The target is the ribonuclease P protein component from a Clostridiales bacterium.

Target sequence: MKINTIRENHLFTRTYKKGKTSVQKPLVVYFLKDSRRSTGLRVGLTVNKKLGGAVERNRVRRILREAFRTIVLAYPELQQSGGLMIIVARSAAFGSQVKTQDMTVALKRALENLGLV

Starting nanobody sequence: QVQLQQSGGGLVQAGGSLRLSCAASGRTFSIVASGWFRQAPGKEREFVGGIDLVYDSITYADSVRGRFTISRDDAKATVYLQMNSLKPEDTAVYYCATRTTLEGRISSQEGYIWGQGTQVTVSS

Co-folded model of the target and the binder:
Amino acid sequence: MKINTIRENHLFTRTYKKGKTSVQKPLVVYFLKDSRRSTGLRVGLTVNKKLGGAVERNRVRRILREAFRTIVLAYPELQQSGGLMIIVARSAAFGSQVKTQDMTVALKRALENLGLV
Amino acid sequence: QVQLQQSGGGLVQAGGSLRLSCAASGRTFSIVASGWFRQAPGKEREFVGGIDLVYDSITYADSVRGRFTISRDDAKATVYLQMNSLKPEDTAVYYCATRTTLEGRISSQEGYIWGQGTQVTVSS
């Protein structure tokens, strides 16, 4: 499975400022629709340095990436959404009991709230 | 759409305490930050404190640091301002505010949805 990523800092900034949001306990989704974009969905996954040390952040990043992969496999049409999405880990994602399925459930709820799945 | 309903406030003697509440309704899942501002007669609205719901960080204006505390109840979509050691200069209309997108510093007034305001009067 291939995921188009956001590489440009100005696209992160624009998405944070203008995107629609859905806040869940362990994560936030920002989505900025761009119907003029023909390349489909581009995604950024972020884990703020303030929330934990490098080991903990890498674990959370892995869990978040796998949750996103699970969702795209279940809802492949998501990659046709045309826009920019940023998925941000929150402090609750650093709980020792938080597993990939918890993030997957939260991510699915966030996407449902935004009308994407 | 998010709607805000404030409660609390009133008259209190210097040194006293009050707790303000701000309940959100509607698309509350879209709220990424909440803040408290105040406006005394003849003055511009000023930042009191705010909470970033994405990173769970809280910022206070210097004039209230150590005396005021922001907390929240996520299940009720409600933010609180506990005001202790109140002074006559804390007298103002207090506004709660929320953001549904990131639009700059939490202390900036841009991009907020505003509550109706609650009068707090601190007598000497």

The structures and every effect on binding described here are computed predictions, not experimental measurements.

## Round 1: Leu53 and Thr100

How does the starting nanobody fare with Leu53→Asp in CDR2 and Thr100→Asp in CDR3?

It ranks far worse, so the starting sequence remains the working design. Both original residues make hydrogen bonds through their backbones, Leu53 to the target's Arg90 and Thr100 to the target's Thr21. With the two aspartates, the binder cannot be placed reliably on the target.

An acid near Arg90 might look attractive, but a backbone contact does not mean that the side chain points toward the arginine. The cost of partly burying a charge may be responsible, though the effects of the two changes cannot be separated.

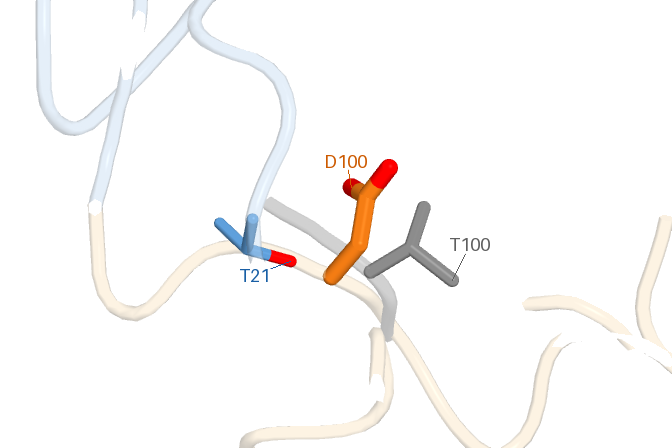
Thr100→Asp beside target Thr21, with the variant laid onto the earlier pose; in close-ups the old side chain is gray, the new one orange and target residues blue. Here and below, any dashes link polar atoms that lie close in one sampled model; some don't hold up in repeat predictions, and the text doesn't count them.

## Round 2: Ser30

What happens with Ser30→Leu in the binder's CDR1?

The variant ranks far worse and is dropped. The backbone of Ser30 forms a hydrogen bond with Thr21, on a strand of the target, whereas the leucine variant has no dependable binding arrangement. A loop lying this close to a strand may have little room for a bulky, nonpolar side chain.

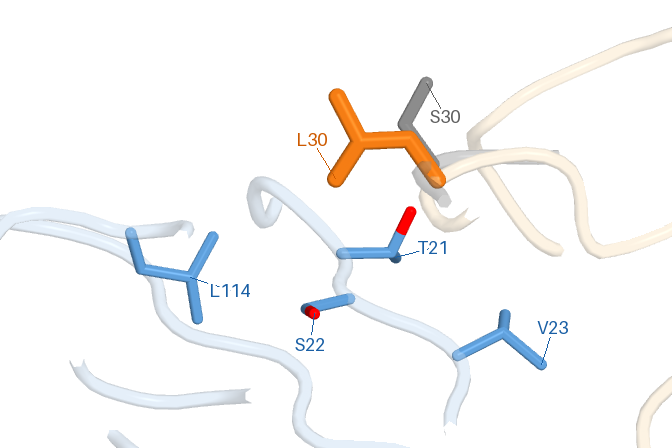
Ser30→Leu, laid onto the earlier pose, with target Thr21, Ser22, Val23 and Leu114.

## Round 3: Val32

Where does Val32→Ala, also in CDR1, leave the design?

It ranks far worse than the working design, and valine stays. Val32 rests against the target's Thr21, and with alanine the position of the binder becomes uncertain. Alanine lacks the two methyl branches of valine, so it plausibly leaves a gap where the loop meets the target strand.

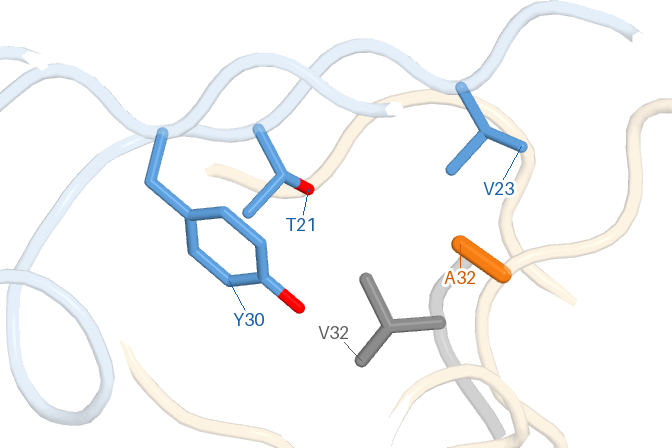
Val32→Ala with target Thr21, Val23 and Tyr30.

## Round 4: Tyr55

What is the effect of Tyr55→Met in CDR2?

This change ranks far worse and is not kept. The tyrosine lies against the target's Asn48, in a loop, and Val88, in a strand. The methionine variant gives no trustworthy complex from which to read contacts. A flexible, narrow side chain may be a poor substitute for a broad ring that spans both residues.

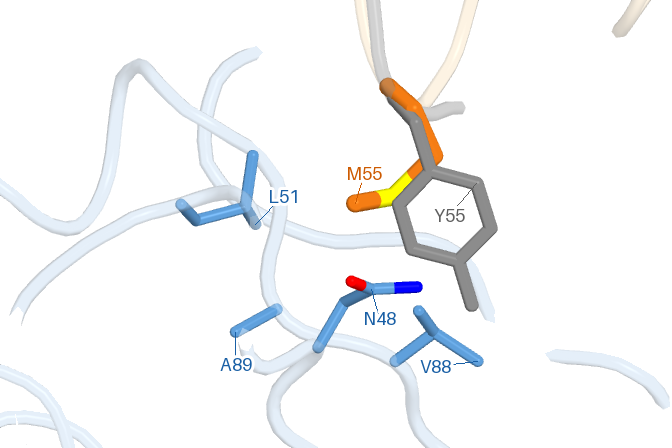
Tyr55→Met, laid onto the earlier pose, with target Asn48, Leu51, Val88 and Ala89.

## Round 5: Tyr55 and Leu102

How does Tyr55→Leu in CDR2 perform together with Leu102→Pro in CDR3?

The pair ranks worse, leaving the working design as it is. Where Tyr55 contacts the target's Asn48 and Val88, Leu55 only grazes Asn48. Leu102 leans on the target's helical Tyr16 and shares a backbone hydrogen bond with it. Pro102 touches both Tyr16 and the target's Tyr30 but loses that bond, consistent with proline having no backbone NH.

The binder's Arg72 also ceases to sit near the like-charged Arg90 of the target. Any relief from this seems outweighed by the lost ring contacts, the lost hydrogen bond or both.

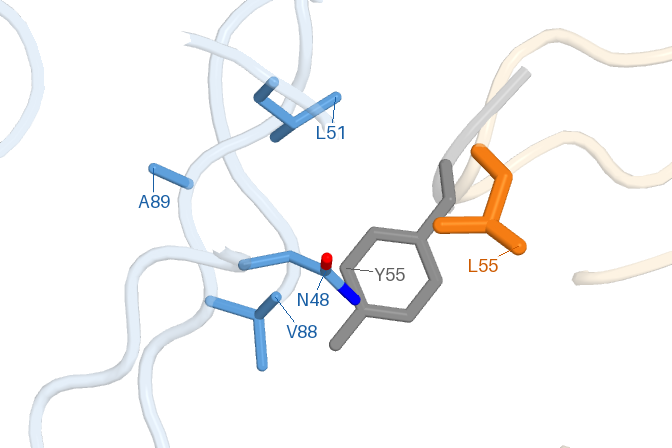
Tyr55→Leu with target Asn48, Leu51, Val88 and Ala89.

## Round 6: Val54

What follows from Val54→Arg in CDR2?

The result ranks worse, and Val54 is retained. Valine makes a nonpolar contact with Val28 on a target strand, while the arginine variant has no reliably predicted placement. A long, charged side chain probably suits this patch poorly, particularly with the target's positive Arg90 nearby.

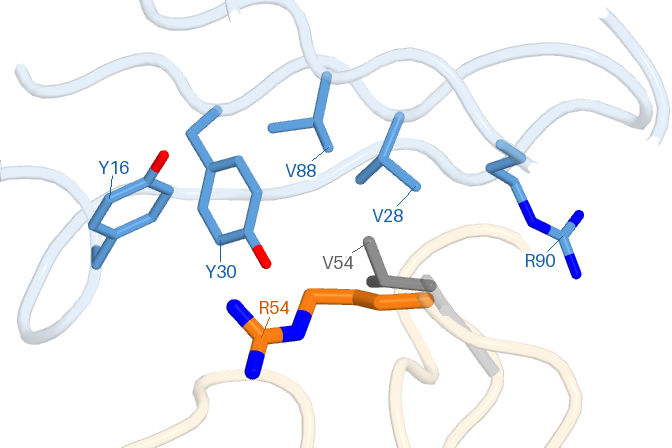
Val54→Arg with target Tyr16, Val28, Tyr30, Val88 and Arg90.

## Round 7: Phe29

How does the design respond to Phe29→Ile in CDR1?

It ranks far worse, so the change is discarded. Phe29 sits against the target's Ser22 and Asn113, and its backbone pairs with that of the target's Val23. With isoleucine, the complex is too uncertain to interpret. Isoleucine branches right beside the backbone, and that shape may interfere with the pairing to the strand.

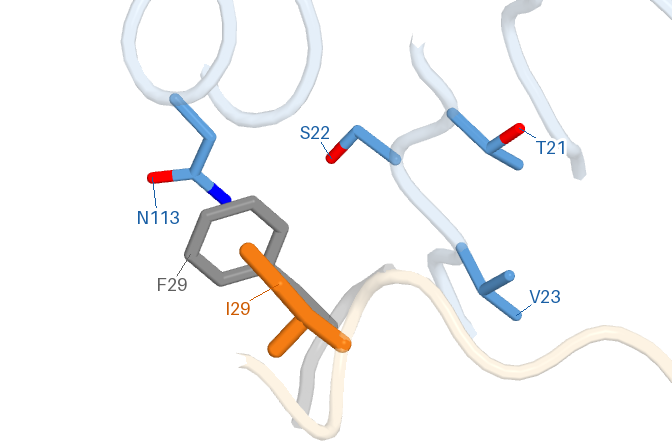
Phe29→Ile with target Thr21, Ser22, Val23 and Asn113.

## Round 8: Val54 and Leu102

What do Val54→Tyr in CDR2 and Leu102→Phe in CDR3 do in combination?

Together they rank far worse, and neither is carried forward. In the working design, Val54 meets the target's Val28, and Leu102 engages the target's Tyr16 through both packing and a backbone hydrogen bond. The variant settles into no convincing position. Either new ring could crowd its site, but this round cannot show which one matters.

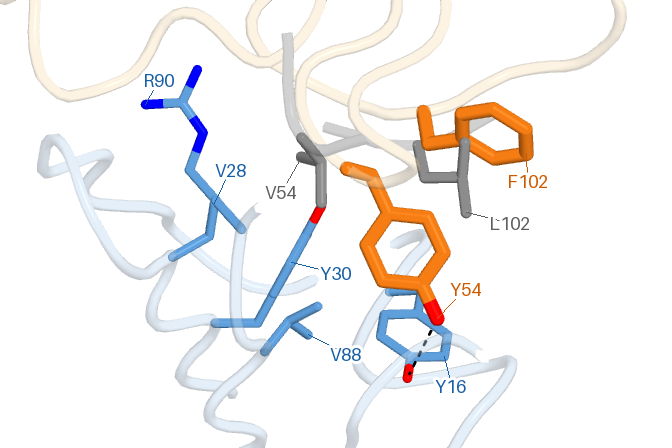
Val54→Tyr and Leu102→Phe with target Tyr16, Val28, Tyr30, Val88 and Arg90.

## Round 9: Val54 and Tyr55

How do the neighboring CDR2 changes Val54→Ile and Tyr55→Asn compare with the working design?

They rank far worse and are set aside. The original pair covers the target's Val28, Asn48 and Val88, and no dependable interface is predicted once they are replaced. Isoleucine adds just one carbon, while asparagine exchanges a large ring for a small polar amide. Losing the ring is the likelier cause, given round 4, although the isoleucine is not tested alone.

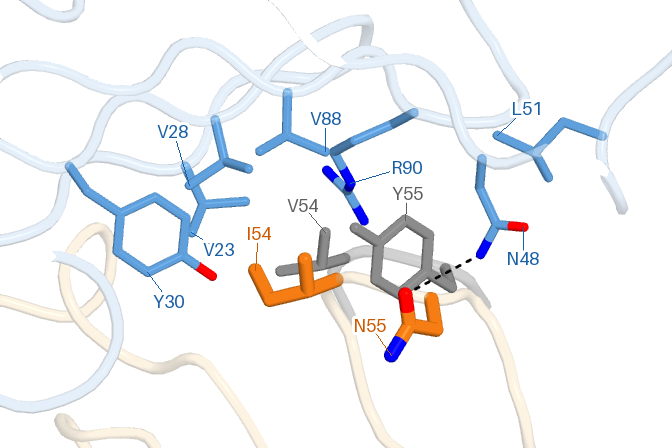
Val54→Ile and Tyr55→Asn with target Val23, Val28, Tyr30, Asn48, Leu51, Val88 and Arg90.

## Round 10: Leu53

What happens with Leu53→Val in CDR2?

The variant ranks far better and becomes the working design. Val53 keeps the backbone hydrogen bond to the target's Arg90, and the backbone of the binder's Val54 now bonds to that arginine too. In CDR1, Ser30 exchanges its backbone hydrogen bond to the target's Thr21 for a packing contact.

Position 53 itself gains no new partner, so the benefit is probably indirect. The shorter, still nonpolar side chain may let CDR2 present its backbone more favorably to Arg90.

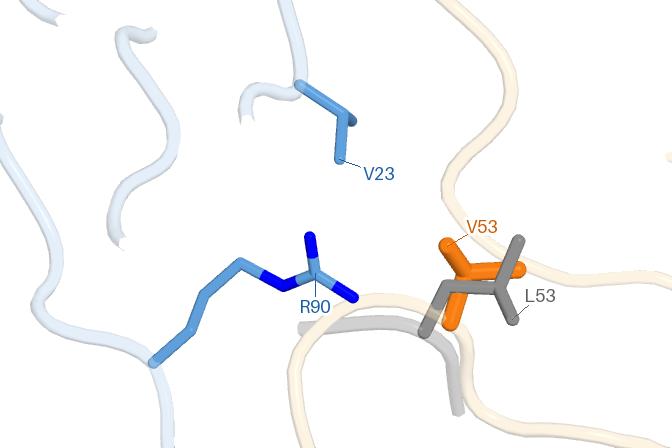
Leu53→Val with target Val23 and Arg90.

## Round 11: Tyr55

With Val53 in place, what is the effect of Tyr55→Met?

Methionine ranks worse, and tyrosine stays. In the working design, Tyr55 now contacts the target's Asn48, Leu51 and Val88. Met55 keeps Asn48 and Leu51 and reaches the target's Lys50, but gives up Val88. The hydrogen bond from the binder's Val54 to the target's Arg90 also disappears. This suggests that the ring both covers Val88 and helps hold the adjoining backbone in place.

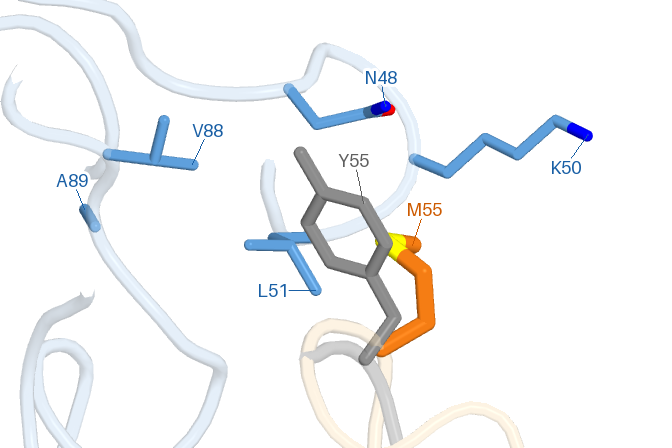
Tyr55→Met with target Asn48, Lys50, Leu51, Val88 and Ala89.

## Round 12: Glu103

Where does Glu103→Ser in CDR3 leave the design?

It ranks better, and Ser103 joins Val53 in the working design. Glu103 only brushes the target's Lys17, with no salt bridge despite their opposite charges, and the serine makes no consistent contact with the target. The contacts do not explain the gain.

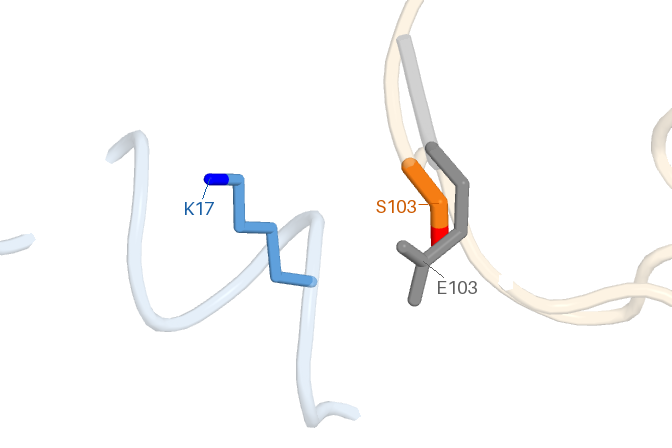
Glu103→Ser with target Lys17.

## Round 13: Thr100 and Ile106

How does the working design fare with Thr100→Asp and Ile106→Leu, both in CDR3?

This combination ranks far worse and is dropped. Asp100 preserves the backbone hydrogen bond to the target's Thr21, and position 106 has no lasting contact with the target as either residue. The binder's Ser30 even regains its backbone bond to Thr21, so the contacts do not account for the decline.

Both variants containing Asp100 rank far worse, which hints that a charge is unwelcome beside this strand. Each carries a second change, however, and Leu106 could alter the shape of the loop.

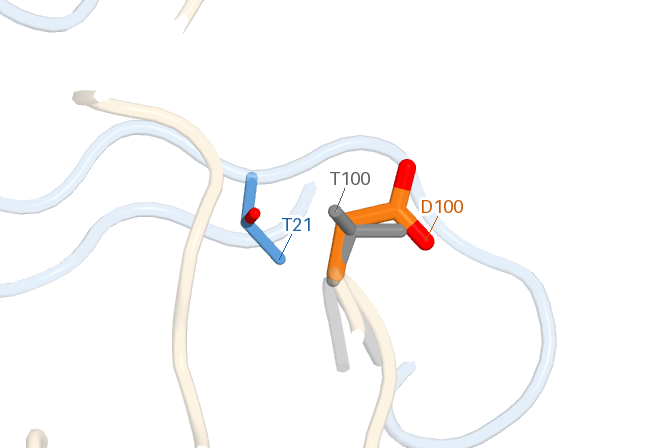
Thr100→Asp with target Thr21.

## Round 14: Phe29 and Leu102

What follows from Phe29→Leu in CDR1 together with Leu102→Gly in CDR3?

The pair ranks better, and both changes enter the working design. Leu29 maintains the backbone pairing with the target's Val23 but lacks the ring's contacts with Ser22 and Asn113. Gly102 keeps the backbone bond to the target's Tyr16 and adds one to the target's Tyr30. It no longer lies against Tyr16, but the binder's Ser103 now does. Elsewhere, the binder's Ser30 recovers its backbone bond to target Thr21, and its Val32 loses a contact with target Tyr30.

Glycine may let CDR3 draw closer to the target, while leucine, branching farther from the backbone than isoleucine, may leave the strand pairing undisturbed. Neither change can be credited alone.

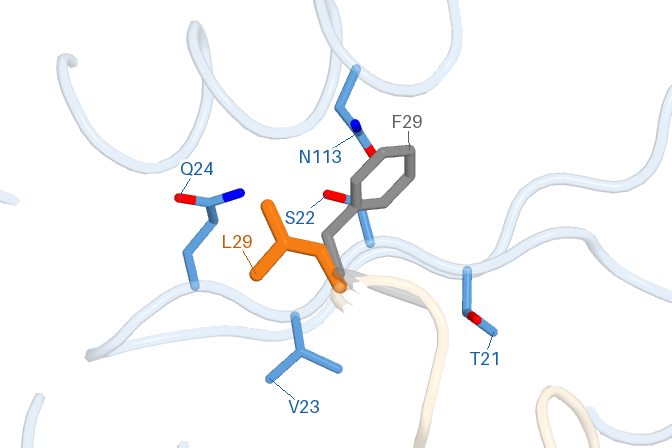
Phe29→Leu with target Thr21, Ser22, Val23, Gln24 and Asn113.

## Round 15: Ile31

How does the design respond to Ile31→Pro in CDR1?

It ranks far worse, and isoleucine is retained. Ile31 makes only glancing contact with the target's Val23, yet the proline variant cannot be positioned with any certainty. Proline restricts the backbone and removes its NH, so it may distort the stretch in which the binder's Leu29, Ser30 and Val32 meet the target strand.

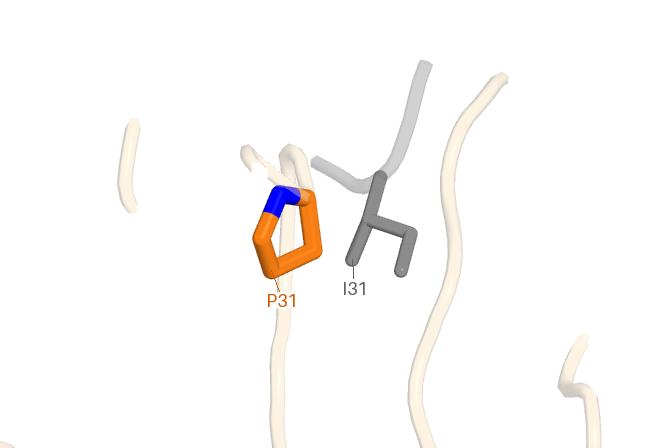
Ile31→Pro, with no target residue close enough to be drawn.

## What this target wants from a binder

The best design overall is the one from round 14. It carries Phe29→Leu, Leu53→Val, Leu102→Gly and Glu103→Ser, ranks far better than the start and has a confidently predicted interface.

Final sequence: QVQLQQSGGGLVQAGGSLRLSCAASGRTLSIVASGWFRQAPGKEREFVGGIDVVYDSITYADSVRGRFTISRDDAKATVYLQMNSLKPEDTAVYYCATRTTGSGRISSQEGYIWGQGTQVTVSS

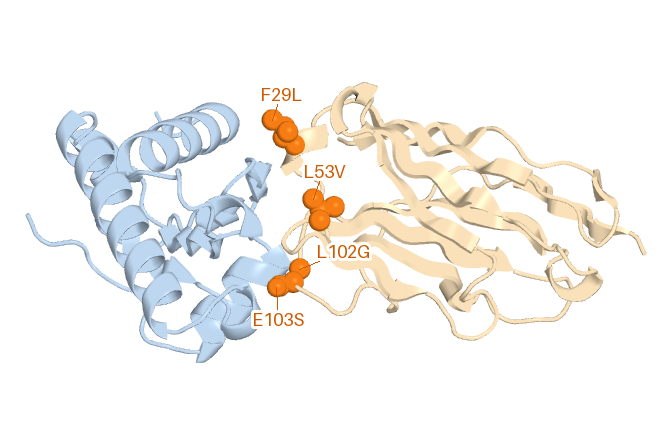
The whole final complex, with the target in pale blue, the binder in pale orange and the side chains that differ from the start as orange spheres.

The predictions favor a binder whose loops bring their backbones within hydrogen-bonding reach of the target. In CDR1, Leu29 and Ser30 bond in this way to the target's Val23 and Thr21, Val32 rests on Thr21, and Arg27 bonds to the backbone of the target's Asn113. The favored choices are leucine or phenylalanine at 29, a small serine at 30 and the bulk of valine at 32.

In CDR2, the predictions prefer compact, nonpolar valines at 53 and 54, whose backbones both engage the target's Arg90, with Val54 also covering target Val28. Valine at 53 gives the largest gain of any round. Tyrosine at 55 spans the target's Asn48, Leu51 and Val88, and every variant lacking it ranks lower. The binder's Asp56, never varied, supplies a salt bridge to Arg90.

In CDR3, the favored residues are small and uncharged. Thr100 bonds to the target's Thr21, Thr101 to its Lys17, and Gly102 to its Tyr16 and Tyr30, with Ser103 resting against Tyr16.

The predictions argue against isoleucine at 29, leucine at 30, proline at 31, alanine at 32, arginine at 54 and methionine at 55. They also disfavor aspartate at 53 or 100, aromatic rings at 54 or 102, and proline at 102, though less certainly, because those appear only in paired changes.